# Designing a minibinder against a signal peptidase from Euzebya

A tryptophan sits in a loop near the end of this Euzebya signal peptidase sequence, at the edge of a site made of hydrophobic side chains and arginines. Facing it is a helical minibinder of 65 residues. The structures here are predicted, and every verdict on binding is computed from them rather than measured.

Target: MAVLLAVLLGTARLVTLPRVTVEGPSMLPTLLPGDRLLVLPGPVRPGCLVVVSHPRNPGLLLVKRADAVDRRTVTVRGDNPSASTDSRHFGPVPRRLVLGRPVYRYSPADRSGWLWST

Starting binder: DGEKNKVVEEIFDEFFDGLEQGISVEEAVAKQLEYARNAYENGEIDKKFYKDASEALLFFYLANQ

Computed backbone of the complex, before any changes:
């Protein structure tokens, strides 16, 4: 009884946003729709990929590239500007809405790999 | 070929499914590292995928301490 309860409580450390699936063409050609990505916490620097919560639609998650970073906000851009809704449309994203950094594409397997140098 | 590709994806999909079901990060990482090792030893994934998957799982573990 107590042991089972302790094991269940130990699992409560789950990271909130461990993976994302890319939807839409906004990150072409860097990321394709259907790509599945491992997301890690960590510092955001200009040029890195980021996952953000849309500042005007809280249930909507976006995968974009950090263009500018300051203490309070991150300005984001899609790699495919003609098909991207980003900070050009909704302004800088508050830091609290930055949910993580995609670092590894694990699906599809034939395009799997680290995303550091994209 | 298709089954090798599916194994790479399954390593991570099963990992994340386990986390969503409440398996601890430590337990999920250990389980999937063993799965990846067995897959590599059985020829189901190559050395590069085994190395990358293992490192990704370990980075995830370290990031969630």
């Amino acid at each position: 009884m107590a042991v089972l309860l302790a094991v269940l409580l130990g699992t409560a450390r789950l990271v909130t946003l461990p993976r994302v699936t890319v939807e839409g063409p906004s990150m072409l050609p860097t990321l394709l729709p259907g790509d599945r990505l491992l997301v890690l916490p960590g510092p955001v620097r200009p040029g890195c990929l980021v996952v953000v919560s849309h500042p005007r639609n809280p249930g909507l998650l976006l995968v974009k590239r950090a263009d500018a970073v300051d203490r309070r906000t991150v300005t984001v851009r899609g790699d495919n500007p003609s098909a991207s809704t980003d900070s050009r449309h909704f302004g800088p994203v508050p830091r609290r809405l930055v949910l993580g950094r995609p670092v590894y594409r694990y699906s599809p397997a034939d395009r799997s790999g680290w995303l550091w140098s994209t | 070929d298709g089954e090798k590709n599916k194994v790479v994806e399954e390593i991570f999909d099963e990992f994340f499914d386990g986390l969503e079901q409440g398996i601890s990060v430590e337990e999920a990482v250990a389980k999937q590292l063993e799965y990846a090792r067995n897959a590599y030893e059985n020829g189901e994934i190559d050395k590069k995928f085994y190395k990358d998957a293992s490192e990704a799982l370990l980075f995830f573990y370290l990031a969630n301490q």

Every swap is in the binder and is made on the best design so far. At the start, the binder's first helix meets the target's Arg19, Arg36 and Tyr106, while its third lies across the target's Leu38, Leu40, Tyr104 and Trp114.

## The helices around the arginines

Briefly: what does Leu62Lys do to binding?

Result: It is predicted to impair it. Neither side chain at this third-helix position holds a contact with the target, but the binder's Glu55 stops packing against the target's Trp114. The effect is probably indirect.

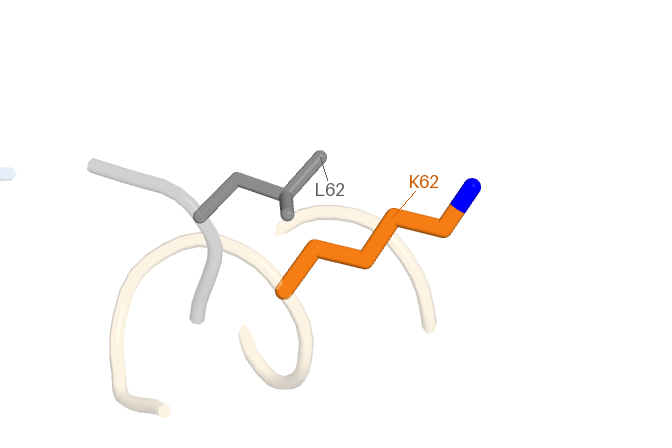
Leu62Lys, with the old side chain gray and the new one orange; target residues, blue in these close-ups, are too distant to appear. Dashes in these pictures mark polar contacts in a single prediction; the discussion ignores those that don't recur across predictions.

Would Asp17Gln with Asp52Ile help or hurt the interaction?

Result: Hurt, and badly, in the prediction, which finds no reliable binding arrangement. Asp17 in the first helix forms a salt bridge with the target's Arg19, and Asp52 in the third rests on its Tyr104. The mutant removes both negative charges, so neither swap can be singled out.

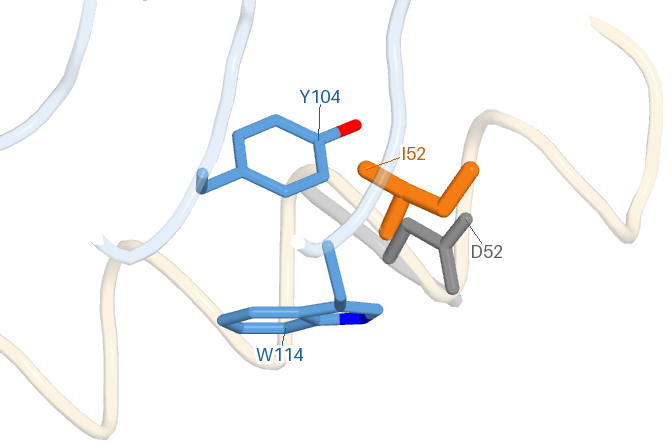
Asp52Ile, overlaid on the earlier pose, with the target's Tyr104 and Trp114.

Does the Asp13Glu and Phe16Trp mutant lose affinity?

Result: Yes, predicted affinity falls sharply, and the binder's placement becomes uncertain. Asp13 pairs with the target's Arg19 and Arg36 and hydrogen-bonds to its Tyr106. Phe16, a turn along the first helix, nestles among the target's Pro18, Arg19, Leu38 and Tyr106. Both swaps keep the chemistry but add size, which suggests a close fit at one position or both.

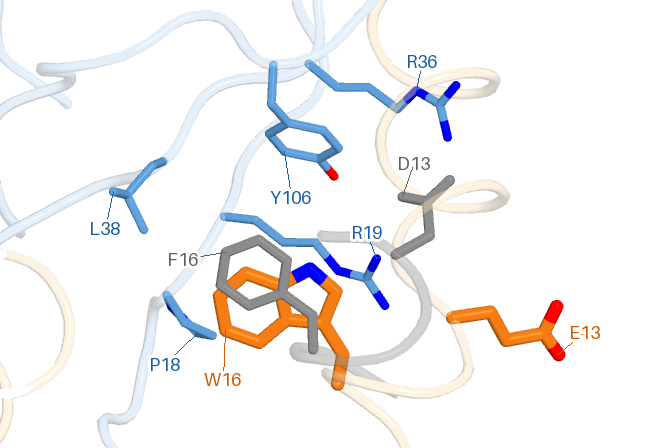
Asp13Glu and Phe16Trp, overlaid on the earlier pose, with the target's Pro18, Arg19, Arg36, Leu38 and Tyr106.

Does Val25Ala improve or worsen binding?

Result: It greatly worsens modelled binding, leaving no trustworthy pose. Val25, in the second helix, has no stable target contact to lose. The smaller alanine may loosen the binder's own packing.

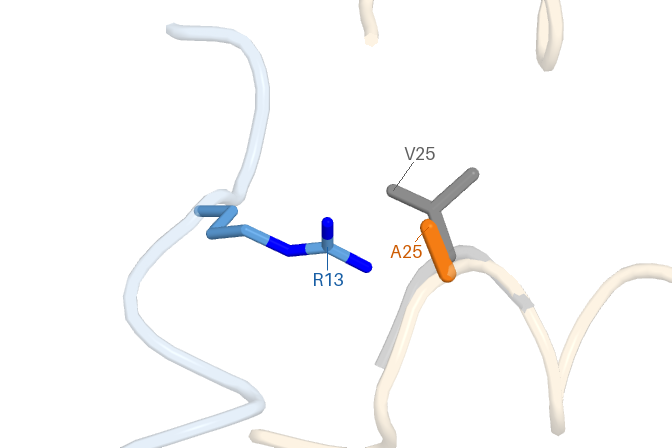
Val25Ala, overlaid on the earlier pose, with the target's Arg13.

Is Asp17Trp an improvement or a regression?

Result: A predicted improvement, and it is carried forward. The salt bridge from Asp17 to the target's Arg19 disappears, and tryptophan makes no lasting contact in its place. That bridge is evidently dispensable, though the contacts do not explain the gain.

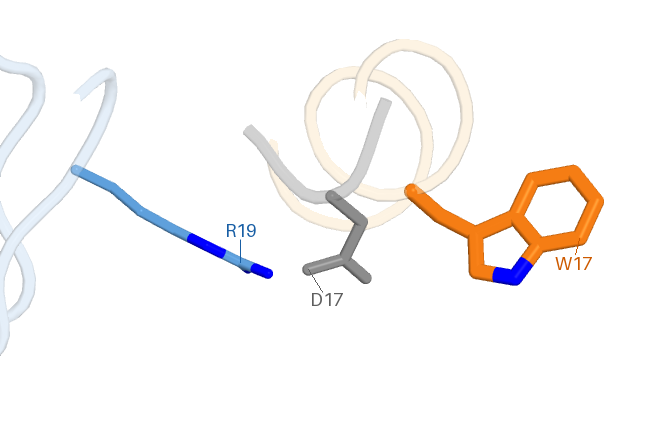
Asp17Trp with the target's Arg19.

Would Glu20Gln be preferred over the best design so far?

Result: No, it is expected to bind far less well. Glutamine has nearly the shape of this first-helix glutamate but no charge, and the salt bridge to the target's Arg19 goes. Contacts with the target's Leu40, Pro41 and Ala109 are lost elsewhere. With Asp17 already replaced, Arg19 may depend more on Glu20 as a partner.

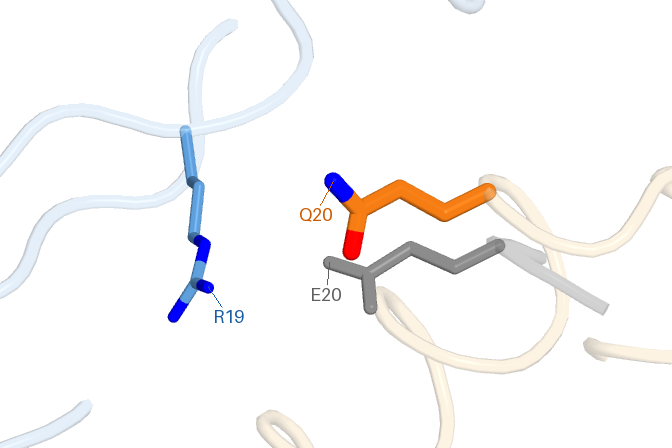
Glu20Gln with the target's Arg19.

## The two ends of the interface

In short, how does Gln65Leu affect binding?

Result: It impairs predicted binding. The binder's terminal glutamine has no regular partner, and leucine only grazes the target's Thr11 and Arg13. At the other end, the binder's Val8 gains contact with the target's Ala109, but Glu9 loses its hydrogen bond to that residue's backbone, hinting at a small shift in pose.

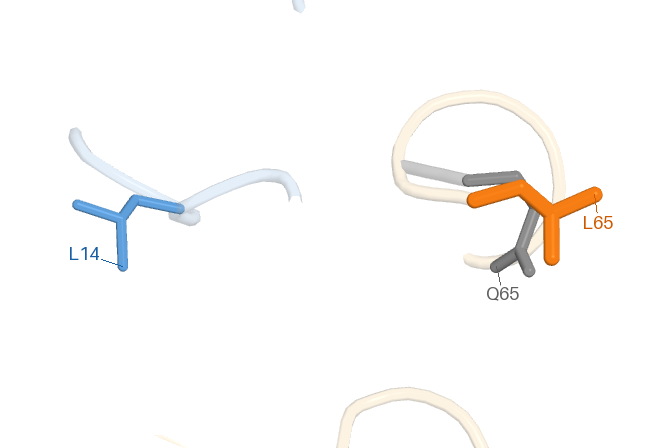
Gln65Leu with the target's Leu14.

Would Ala63Val help or hurt?

Result: Hurt, by a wide computed margin. Both side chains, late in the third helix, touch the target's Leu40 and Pro41. The binder's Val8 and Phe59 gain contacts, but Glu9 loses its hydrogen bond to the target's Ala109 and Glu55 leaves its Trp114. Valine branches close to the backbone, which suits helices poorly and may disturb how this one sits.

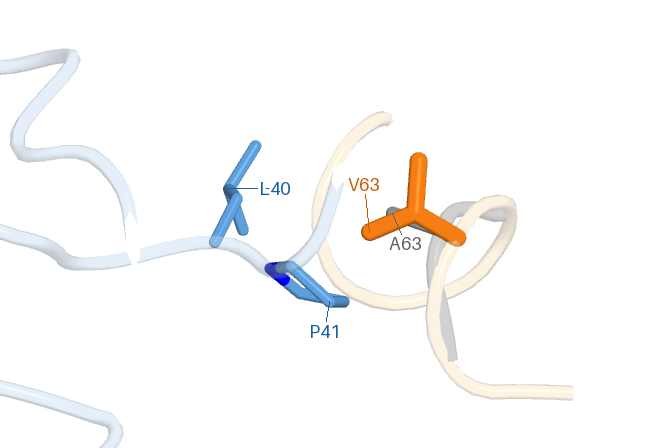
Ala63Val, with the old binder overlaid on the new pose, beside the target's Leu40 and Pro41.

Does the Glu9Leu mutant lose affinity?

Result: Yes, a large loss is predicted, with no dependable docking position. Glu9, in the first helix, makes a salt bridge with the target's Arg36 and hydrogen bonds to its Ser107 and Ala109 backbone. A leucine side chain can supply none of these, so this spot appears to need a polar anchor.

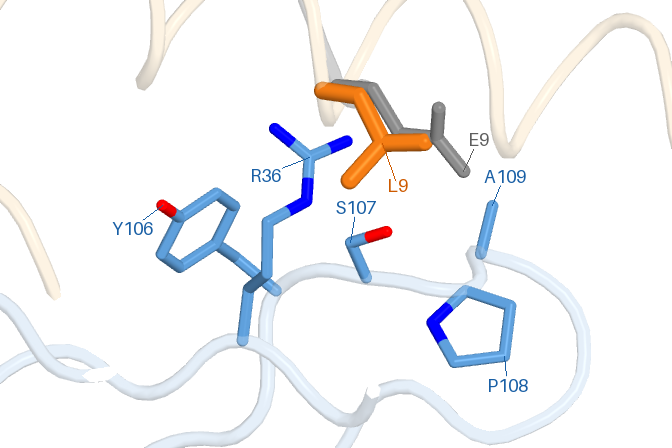
Glu9Leu, overlaid on the earlier pose, with the target's Arg36 and Tyr106 through Ala109.

Does Ala63Phe improve or worsen binding?

Result: Neither; it looks neutral in the model, and alanine stays. Phenylalanine lies against the same target residues, Leu40 and Pro41. Since a large ring is tolerated, valine's problem is more likely shape than bulk.

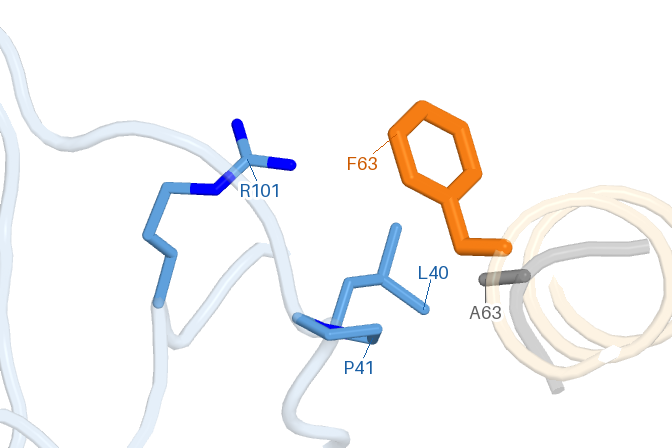
Ala63Phe with the target's Leu40, Pro41 and Arg101.

## The hydrophobic face

Is Ala56His an improvement or a regression?

Result: A severe predicted regression, without a convincing complex. Ala56, in the third helix, tucks against the target's Tyr104 and Trp114. A larger, polar ring probably cannot fit beside those aromatics.

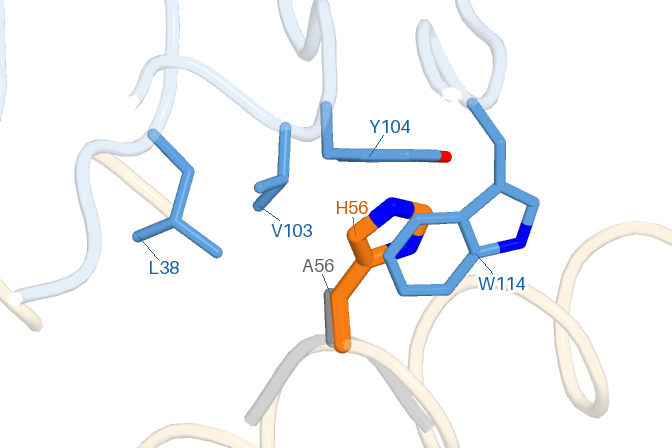
Ala56His, overlaid on the earlier pose, with the target's Leu38, Val103, Tyr104 and Trp114.

Would Phe60Leu be preferred for engaging the target?

Result: No, the best design so far is predicted to bind much better. Phe60, in the third helix, covers the target's Pro18, Leu38 and Leu40, whereas leucine just skims the leucines. The binder's Phe12 and Phe59 pick up contacts there, while Ala56, Phe59 and Ala63 lose others. Leucine seems too small for this patch.

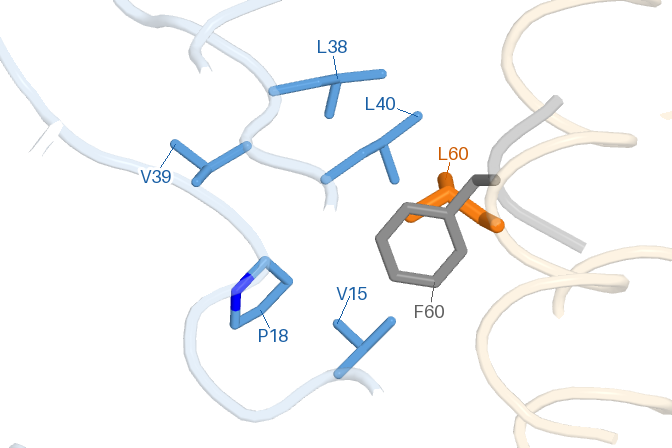
Phe60Leu with the target's Val15, Pro18, Leu38, Val39 and Leu40.

Briefly: what do Phe12Leu and Ala56Gln together do to binding?

Result: They impair modelled binding heavily, and no clear pose emerges. Phe12, in the first helix, packs against the target's Tyr104 and Tyr106, and Ala56 against its Tyr104 and Trp114. Crowding at position 56 would fit the histidine result, but the lost aromatic ring could matter too.

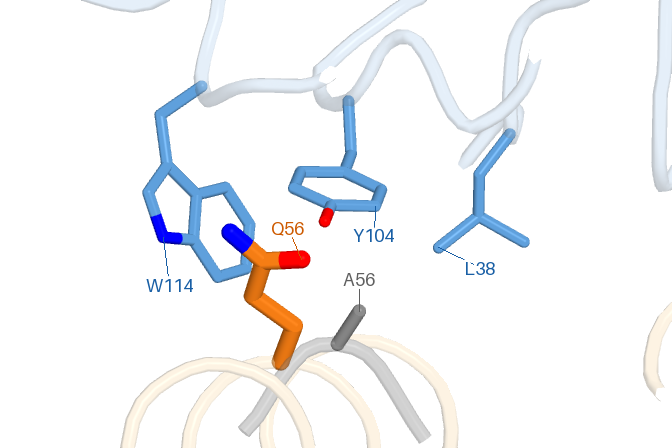
Ala56Gln, overlaid on the earlier pose, with the target's Leu38, Tyr104 and Trp114.

Would Glu20Asp with Ala63Pro help or hurt?

Result: Hurt greatly, according to the prediction, which cannot place the binder with confidence. Aspartate shortens the side chain that reaches the target's Arg19, and proline tends to break a helix, here beside the target's Leu40 and Pro41. Either could be responsible.

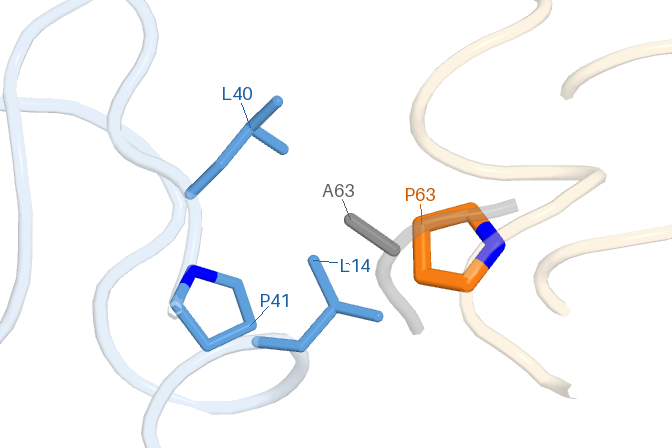
Ala63Pro with the target's Leu14, Leu40 and Pro41.

Does the Phe59Ala mutant lose affinity?

Result: No, it gains predicted affinity and becomes the best design so far. Phe59, in the third helix, leans on the target's Trp114 and Trp116, while alanine only brushes its Leu40 and Trp114. However, the binder's Asp52 trades the target's Tyr104 for Trp114, Glu55 gains a hydrogen bond to Trp114, and Val8 reaches the target's Tyr106. Removing the ring may let the helix settle better against Trp114.

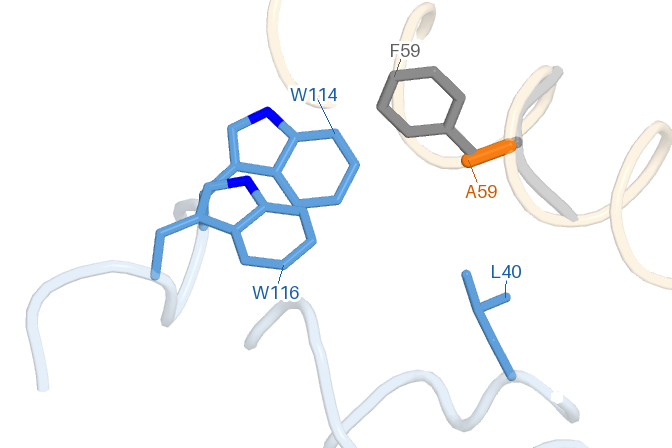
Phe59Ala with the target's Leu40, Trp114 and Trp116.

Does Phe16Lys with Val25Ala improve or worsen binding?

Result: The pair markedly worsens computed binding, leaving the pose unresolved. Lysine puts a positive charge where Phe16 meets the target's Arg19 and hydrophobic neighbours. But Val25, now faintly touching the target's Val15, was already costly to shrink, so lysine's share is unknown.

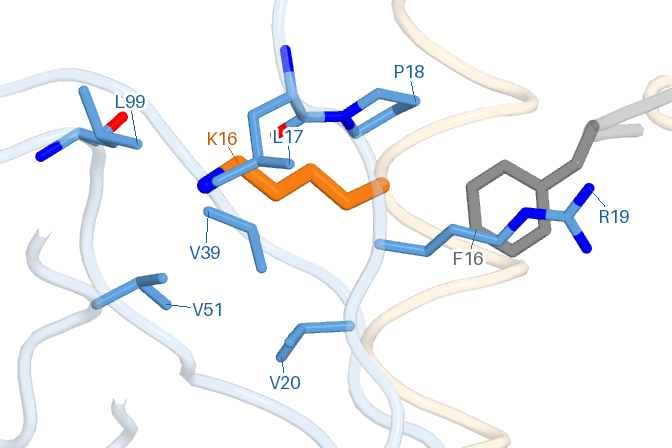
Phe16Lys, overlaid on the earlier pose, with nearby target residues including Pro18, Arg19 and Val39.

## The binder's framework and the rim of the site

Is Gly18Ala with Ile45Met an improvement or a regression?

Result: An improvement in the prediction, and both swaps are kept. Neither position, in the first helix and a loop respectively, keeps contact with the target before or after. Alanine generally steadies a helix better than glycine, but the gain cannot be assigned to either swap.

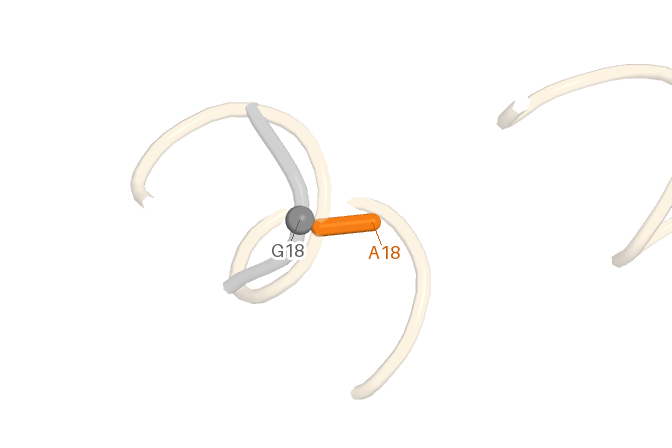
Gly18Ala, with no target residue near enough to draw.

Would Phe49Leu be preferred over the best design so far?

Result: No; predicted binding is about equal, so phenylalanine stays. Phe49, in the third helix, rests on the target's Ser112, while leucine lightly touches that serine and Tyr104. The binder's Glu55 loses its hold on the target's Trp114, but Glu9 regains a hydrogen bond to its Ser107 and Asp52 returns to its Tyr104. These and other shifts may cancel out.

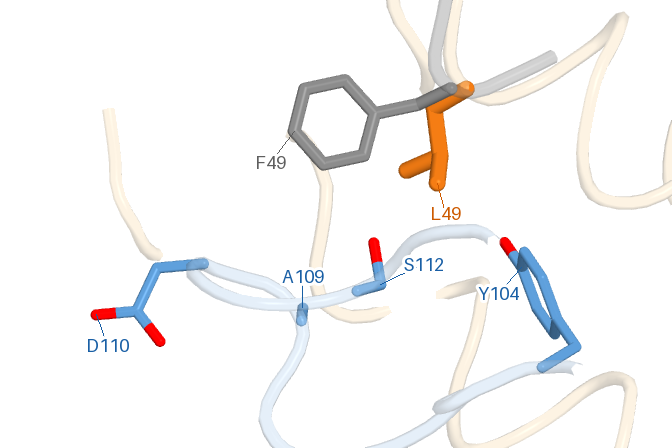
Phe49Leu with the target's Tyr104, Ala109, Asp110 and Ser112.

## What the target asks of a binder

The best design overall carries Asp17Trp, Gly18Ala, Ile45Met and Phe59Ala. It is predicted to bind far better than the start, with a confidently modelled interface.

Final binder: DGEKNKVVEEIFDEFFWALEQGISVEEAVAKQLEYARNAYENGEMDKKFYKDASEALLAFYLANQ

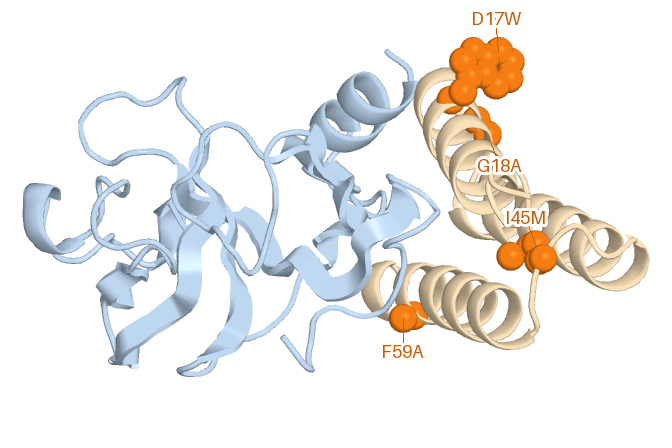
The final complex, with the target pale blue, the binder pale orange and side chains that differ from the start as orange spheres.

The predictions favor acidic side chains facing the target's arginines: the binder's Glu9 and Asp13 at Arg36, and Glu20 at Arg19. They favor phenylalanines at binder positions 12, 16 and 60, covering the target's Pro18, Leu38, Leu40, Tyr104 and Tyr106. Of these acids and rings, only Glu9, Glu20 and Phe60 are tested singly.

Near the target's Trp114, the models prefer alanine at binder positions 56 and 59, with Asp52 and Glu55 lying against the tryptophan. Position 63 accepts alanine or phenylalanine, and position 49 phenylalanine or leucine.

The predictions argue against neutralising Glu9 or Glu20, shrinking Phe60, crowding position 56 or placing valine at 63. They also favor keeping the binder's Val25, Leu62 and Gln65, whose replacement is costly despite little or no contact with the target.